A valine on one of its helices marks the site addressed here on the target, a T2SS substrate NttA domain-containing protein from Pseudomonadota. The binder is a 118-residue nanobody. All structures and effects come from comparing computed models of the complex, and none is measured.

Target sequence: MNVFNFGRMAGCLFLTVSIPAMANEVSREDWMNGMATALPAYFCKSDQYFRQCFNVTQIECEEMALSTTRICLAQNKNKLPAKLAMPDDGRQWGTVIGRCAGSAYGVSLHKKAVNSSKCNNADNWK

Starting nanobody: QVQLVESGGGLVQAGGSLRLSCVVSGSVSSISNMGWYRQAPGKQRELVAAITSDDVTLYVDSVKGRFTISKDNAKKTVYLQMNSLKPEDTADYFCNLRELFRPGLGVWGQGTQVTVSS

Here is the predicted structure of the unmutated complex.
Amino acid sequence: MNVFNFGRMAGCLFLTVSIPAMANEVSREDWMNGMATALPAYFCKSDQYFRQCFNVTQIECEEMALSTTRICLAQNKNKLPAKLAMPDDGRQWGTVIGRCAGSAYGVSLHKKAVNSSKCNNADNWK
Amino acid sequence: QVQLVESGGGLVQAGGSLRLSCVVSGSVSSISNMGWYRQAPGKQRELVAAITSDDVTLYVDSVKGRFTISKDNAKKTVYLQMNSLKPEDTADYFCNLRELFRPGLGVWGQGTQVTVSS
């Protein structure tokens, strides 16, 4: 899996919540607050790449994932629409923020990276 | 394949400045996650600064405010501007390119020596 596929993993958190027709709008502030909770929780599930492929505890994972998610949200705040049309905007921007946060996570924890065939094969991580 | 070539090291007096360059060549379409690392004799290689493909910059505390990482995607080059250099900055400086989801397969350059005299 390459860098471009990373964001689809992050975006899946929103797909498990809503599939049907939308008209739902979420304010940028509410969406950003929700993402700050959802991405660390998703990244740090025991079966996820960011837990399995870095030598981290649950707490270390959550702290780093939150830190990088906040950096990426702040960096993209002025590009986010004032209101997001769910689910499509959530999927799109979840991918953007997830890719950004995951890259920053990996760089920050590079000394803890696991060098295994499983972790180094992108096809193993959805 | 990808190759990284560092340049710009040298001898400088304390308080001086240097700019390191890392040129990326080979089969890459854009600069991925790049970092500068340093290794003093007898010590482990440590992160100095990094820049992600999304332009997030990260610095270790000892260089914040003195060092600046930047990139030029058109030239496939990552820079480290090093100001207010101190003797403890003396080290071999290496750039690294790393892809997400391949954390153990980073590419390293050959290194460039920086020596800061007191």
């Amino acid at each position: 899996m390459n860098v471009f596929n990373f964001g689809r993993m992050a975006g899946c958190l929103f797909l498990t919540v809503s599939i049907p027709a939308m008209a739902n709008e979420v304010s940028r502030e509410d969406w950003m607050n929700g993402m700050a909770t959802a991405l660390p929780a998703y990244f740090c599930k025991s079966d996820q790449y960011f837990r399995q492929c870095f030598n981290v505890t649950q707490i270390e994972c959550e702290e780093m994932a939150l830190s990088t998610t906040r950096i990426c949200l702040a960096q993209n705040k002025n590009k986010l629409p004032a209101k997001l049309a769910m689910p499509d905007d959530g999927r799109q921007w979840g991918t953007v923020i997830g890719r950004c946060a995951g890259s920053a996570y990996g760089v920050s924890l590079h000394k803890k990276a696991v060098n295994s065939s499983k972790c180094n094969n992108a096809d193993n991580w959805k | 394949q990808v190759q990284l070539v560092e340049s710009g090291g040298g001898l400088v007096q304390a308080g001086g400045s240097l700019r390191l360059s890392c040129v990326v060549s080979g089969s890459v379409s854009s600069i991925s996650n790049m970092g500068w690392y340093r290794q003093a004799p007898g010590k482990q290689r440590e992160l100095v600064a990094a820049i992600t493909s999304d332009d997030v910059t990260l610095y270790v505390d000892s260089v914040k405010g003195r060092f600046t990482i930047s990139k030029d995607n058109a030239k496939k080059t990552v820079y480290l501007q090093m100001n207010s250099l101190k003797p403890e900055d003396t080290a071999d400086y290496f750039c690294n390119l790393r892809e997400l989801f391949r954390p153990g397969l980073g590419v390293w350059g050959q290194g460039t020596q920086v020596t800061v005299s007191s």

Numbering runs sequentially along each chain and follows no antibody scheme. At the start, binder N33, A50 and L58 gather around that valine, target V107. CDR2 lies against helical target residues including I71, Q75 and A104, while CDR3 reaches target F6, Y49, F50 and N120. Edits always refer to the binder, and each variant is compared with the parent, the best design up to that point.

E99N replaces a CDR3 glutamate that has no consistent contact with the target. The edit is predicted to be deleterious. The variant cannot be placed reliably, which the contacts do not explain; the glutamate may help shape its own loop.

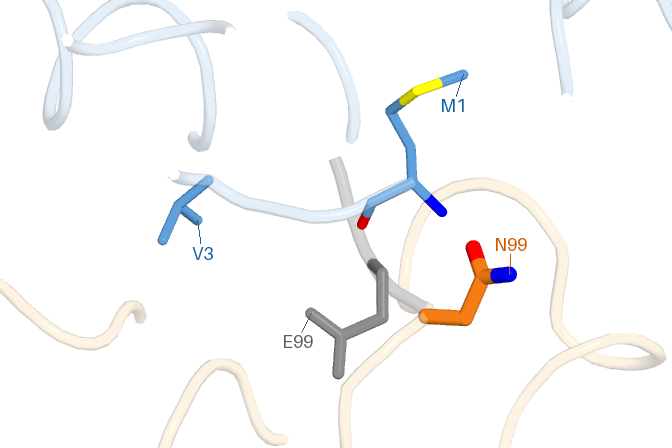
E99N near target M1 and V3, with the old side chain in gray, the new one in orange and target residues in blue. Each close-up shows one of several predicted models, with close polar atoms joined by dashes; the text goes by what most predictions agree on, which may be fewer bonds.

V56L/L58W enlarges two CDR2 side chains that rest on target I71 and V107, respectively. Together they are predicted to be deleterious, and the docking becomes uncertain. The helical surface may leave little room for added bulk, though neither edit is tested alone.

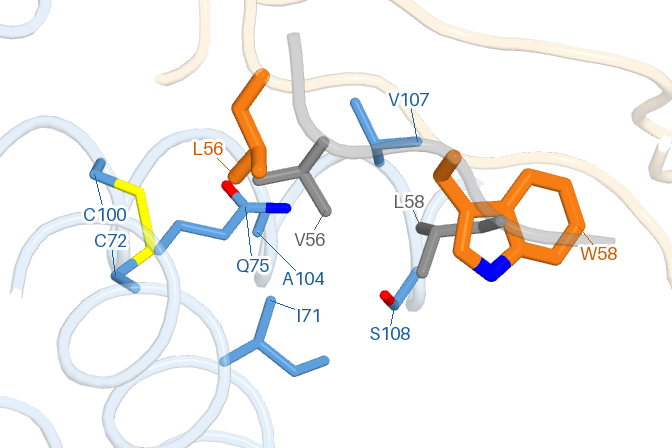
V56L/L58W with target I71, Q75, A104 and V107.

L105Y puts an aromatic ring in place of a CDR3 leucine lying against target N120. The predicted effect is neutral, so the parent stays. The tyrosine only grazes N120, while binder L100 gains contact with target Y49, and these changes may offset each other.

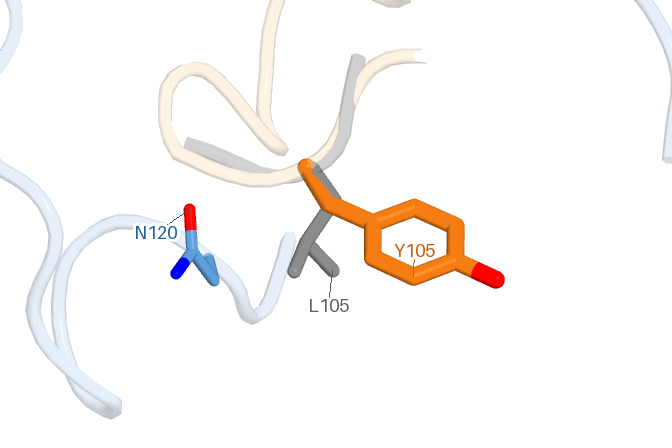
L105Y beside target N120.

D54Q removes the charge from a CDR2 aspartate that forms a salt bridge with target R99, touches C100 and hydrogen-bonds to Q75 through its backbone. This edit is also predicted to be neutral and is not kept. The glutamine merely brushes target R99 and S103, suggesting that the exposed salt bridge contributes little.

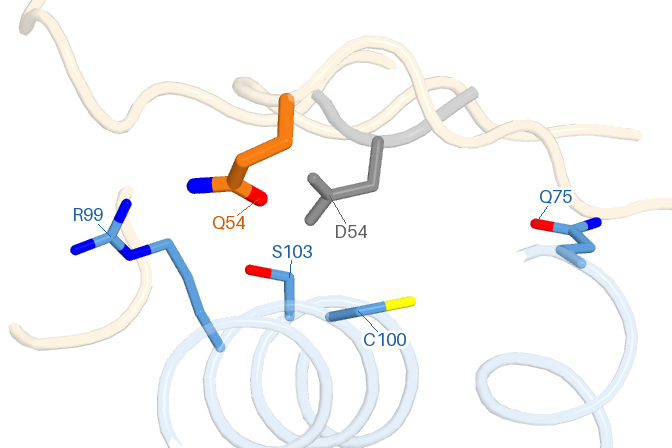
D54Q with target Q75, R99, C100 and S103.

R98L exchanges an arginine at the base of CDR3, in marginal contact with target H110, for leucine. It is predicted to be strongly beneficial, and the variant becomes the parent. The leucine settles against target V107 and H110. Binder L100 moves from target G102 to G106, while binder Y37 leaves H110 and binder F101 leaves target W125. The gain may reflect new nonpolar contact, or relief from holding a long, charged side chain beside a hydrophobic patch.

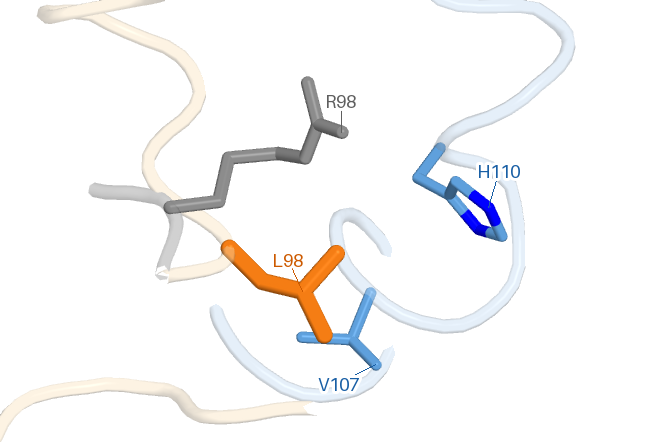
R98L with target V107 and H110.

N33D introduces a negative charge in CDR1, where the asparagine lies against target V107. The prediction is strongly deleterious, with no dependable placement of the nanobody. Since the two side chains are nearly the same shape, the likely cost is stripping water from a carboxylate next to a nonpolar residue.

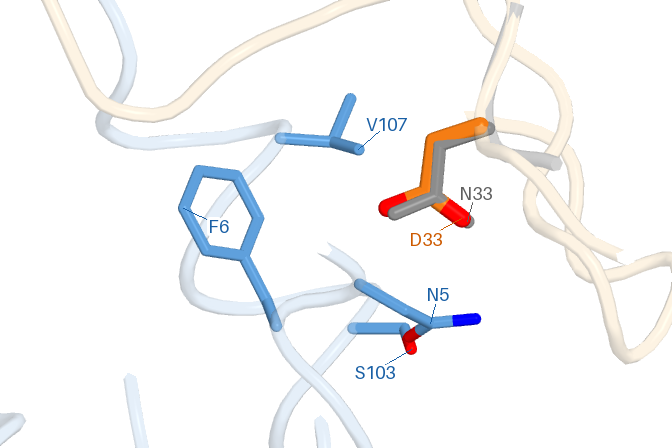
N33D with target F6, S103 and V107.

S53Y/D54G/D55S rewrites the CDR2 turn. In the parent, D54 touches target C100 and makes a backbone hydrogen bond to Q75, while S53 and D55 skim target S103 and Q75, respectively. The combination is predicted to be strongly deleterious, and no clear binding mode emerges. Because D54Q is tolerated, losing that charge alone is an unlikely cause. Tyrosine bulk, glycine flexibility or the loss of D55 could each contribute.

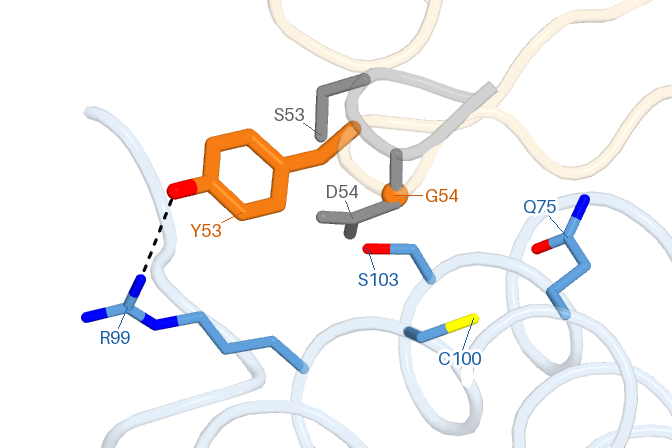
S53Y and D54G with target Q75, R99, C100 and S103.

L58K substitutes lysine for the CDR2 leucine that contacts target V107. A strongly deleterious effect is predicted, and the model no longer settles on an orientation. Leucine probably fits this largely nonpolar surface in both size and character, whereas lysine brings a charge that is costly to bury.

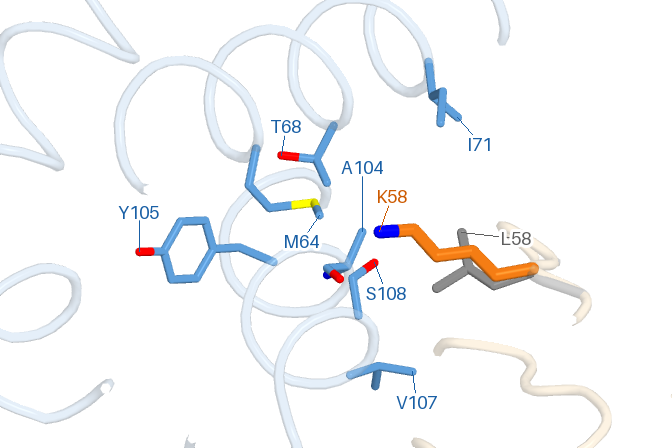
L58K laid onto the parent's pose, with target I71, A104, V107 and S108.

T52V/R102N/G104R alters both CDR2 and CDR3. T52 sits against target S103 and A104, whereas R102 and G104 have no persistent contacts in this parent. The set is predicted to be strongly beneficial and is carried forward. The nanobody repositions, with V52 keeping the threonine's partners, N102 lightly touching target Y49, A113 and N120, and R104 lying along target A113 and N115. Framework residues Y37, Q44 and L47 now meet target H110, K111 and V107, respectively. In exchange, binder N33 leaves V107, L47 leaves H110, and D54 loses its bond to Q75. Swapping a hydroxyl for a methyl at position 52 may suit the surface around A104, but the benefit cannot be assigned to any one edit.

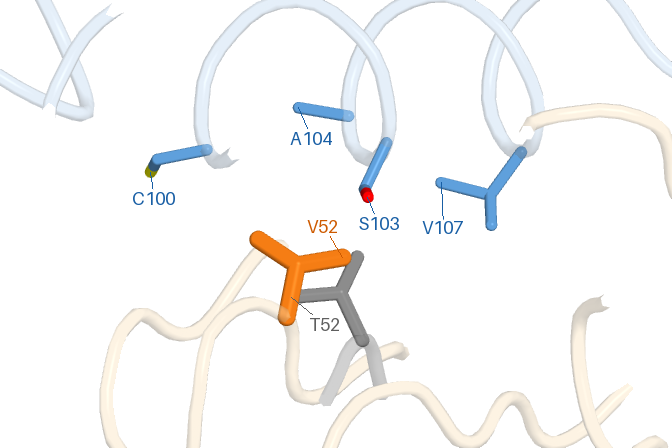
T52V with target C100, S103, A104 and V107.

L58Y/L105I changes two leucines, which now contact target A104 and N120, respectively. The pair is predicted to be strongly deleterious and leaves the complex poorly defined. As with tryptophan, an aromatic ring at position 58 may be too large, although the isoleucine could share responsibility.

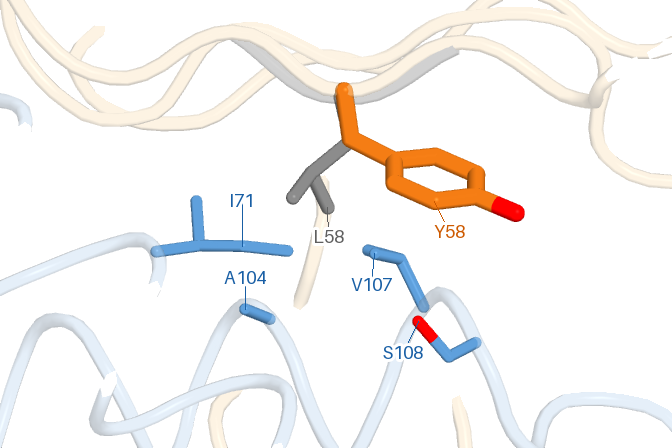
L58Y laid onto the parent's pose, with target I71, A104, V107 and S108.

P103L replaces the CDR3 proline nestled against target G106 and H110. This is predicted to be strongly deleterious, with no trustworthy docking. Proline restrains the backbone and can lie close to a helix where glycine leaves room, and the longer, more flexible leucine probably does neither.

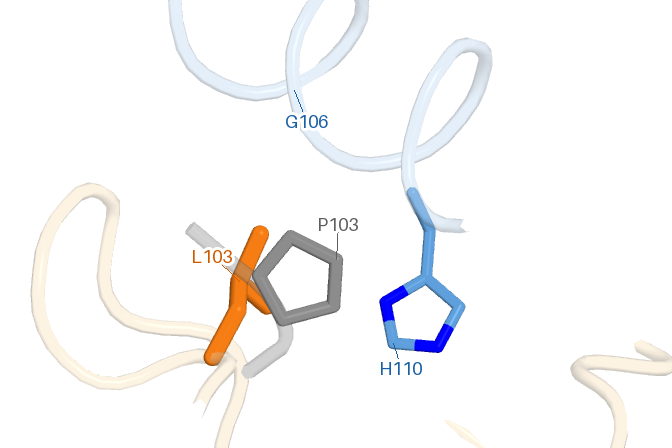
P103L with target G106 and H110.

L98R/L105S restores the original arginine in place of a leucine contacting target S103 and V107, and shortens the leucine on target N120. Here too the predicted effect is strongly deleterious. The nanobody moves, R98 only skims target H110, and S105 finds no lasting partner. Binder Q44 loses target K111, and binder F101 trades target R99 and G102 for A122 and W125. The result agrees with arginine being unfavorable at position 98, but the serine may add to the loss.

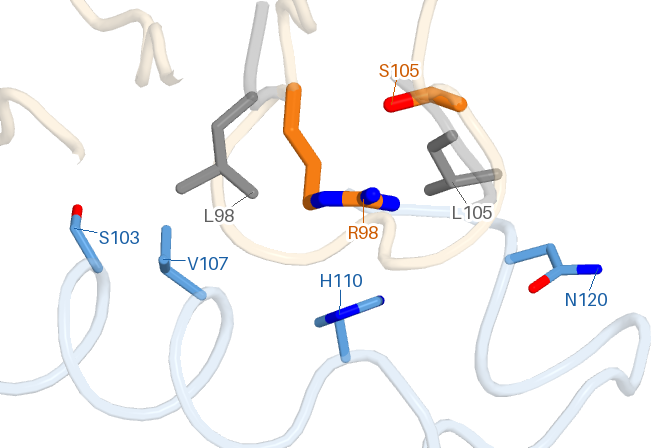
L98R/L105S with target S103, V107, H110 and N120.

L98G/R104N removes the side chain that touches target S103 and V107, and replaces the arginine lying on target A113 and N115. The two edits are jointly predicted to be beneficial, giving a new parent. G98 makes no stable contact, while N104 hydrogen-bonds to the backbone of target H110. That bond may account for the gain, though it is not isolated. Since the leucine can be given up, the earlier benefit of R98L may owe more to removing arginine than to adding nonpolar contact.

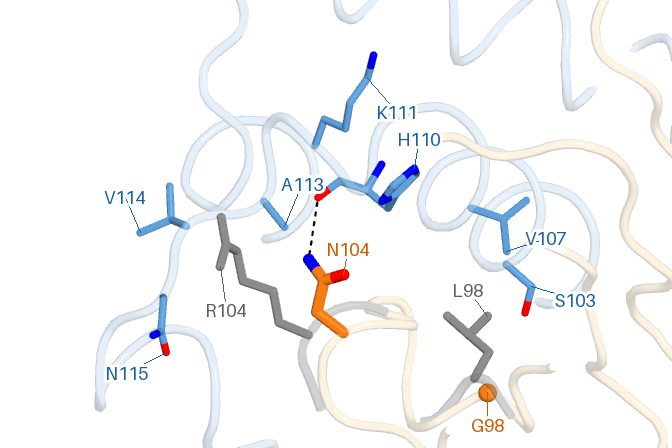
L98G/R104N with target V107, H110, A113 and N115.

N102I/P103S edits adjacent CDR3 residues. N102 loosely borders target Y49, A113, V114 and N120, and P103 rests on target G106, V107 and H110. The variant is predicted to be strongly deleterious, and its placement is unresolved. Together with P103L, this points to a need for the proline ring, without excluding a cost from isoleucine.

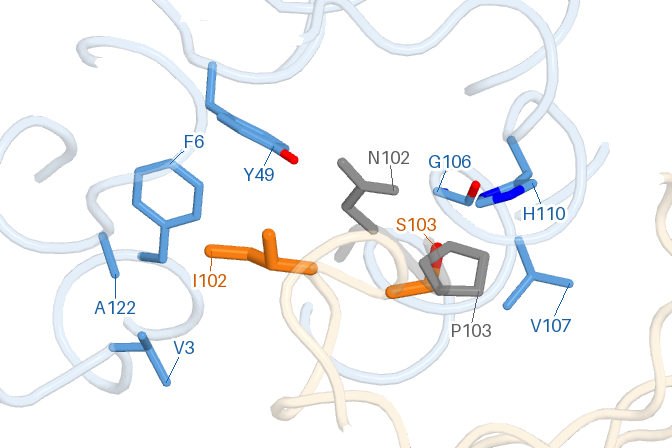
N102I/P103S with target Y49, G106, V107 and H110.

L105Y is tried again on the current parent, where the leucine still contacts target N120. In this background it is predicted to be strongly deleterious. The tyrosine stays against N120 and hydrogen-bonds to it and to the backbone of target V114. The nanobody also reorients, bringing binder N33 and A50 onto target V107 and the backbone of binder S32 into a hydrogen bond with target S103. These added contacts do not explain the loss. The ring, tolerated earlier, may be incompatible with the arrangement that the remodelled CDR3 prefers.

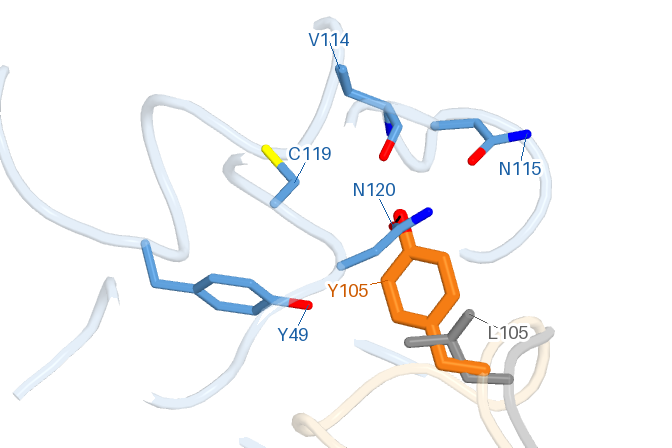
L105Y with target Y49, V114, N115 and N120.

L105I replaces that same leucine on target N120 with its isomer. The edit is predicted to be deleterious. Isoleucine keeps the N120 contact, but binder F101 loses target F4. Branching closer to the backbone may nudge the loop out of place, which could also contribute to the L58Y/L105I result.

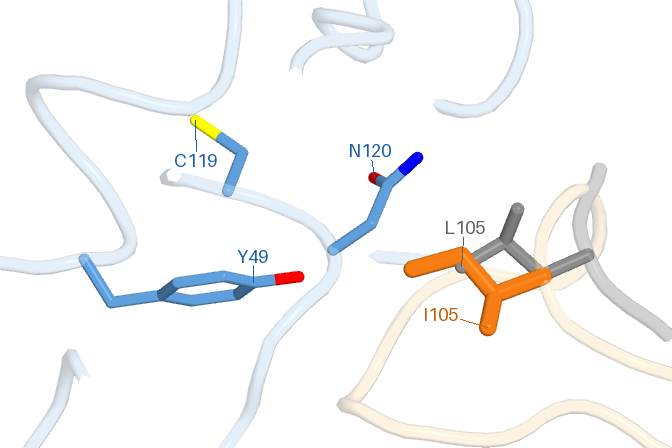
L105I with target Y49, C119 and N120.

The best design overall is the L98G/R104N variant, which differs from the start by T52V/R98G/R102N/G104N. It is predicted to be a large improvement on the starting nanobody, with a confidently modelled interface.

Final nanobody: QVQLVESGGGLVQAGGSLRLSCVVSGSVSSISNMGWYRQAPGKQRELVAAIVSDDVTLYVDSVKGRFTISKDNAKKTVYLQMNSLKPEDTADYFCNLGELFNPNLGVWGQGTQVTVSS

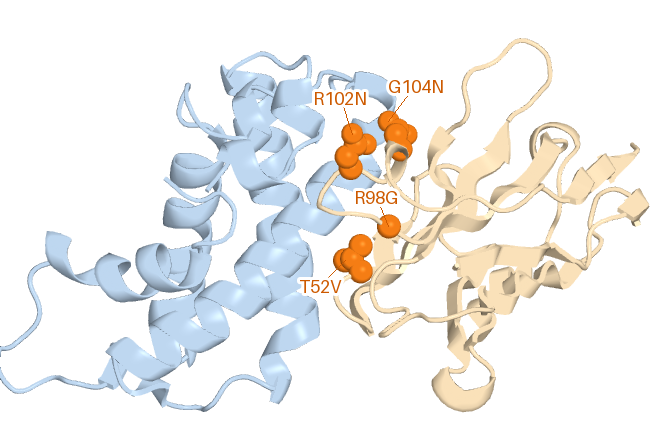
The final complex, with the target in pale blue, the binder in pale orange and side chains that differ from the start as orange spheres.

For this target, the predictions favor compact, nonpolar side chains along the helix bearing A104, G106 and V107, supplied by binder L47, V52, L58 and P103. Leucine at 58 and proline at 103 are preferred to every replacement tried. Binder F101 provides an aromatic ring among target F4, Y49 and F50, although this position is never varied, and binder L105 is the best-supported choice against target N120. Framework Y37 and Q44 extend the interface to target H110 and K111. Modelled polar contacts link binder N104 to the backbone of target H110, the backbone of binder T57 to target Q75, and binder D55 to target K79, whereas the charge at binder position 54 appears dispensable.

The predictions argue against charge near target V107, whether as binder R98, D33 or K58, and against replacing binder E99 with asparagine. More tentatively, they disfavor added bulk in CDR2. Tolerance at binder position 105 depends on the rest of the design, and extra hydrogen bonds there do not ensure stronger predicted binding.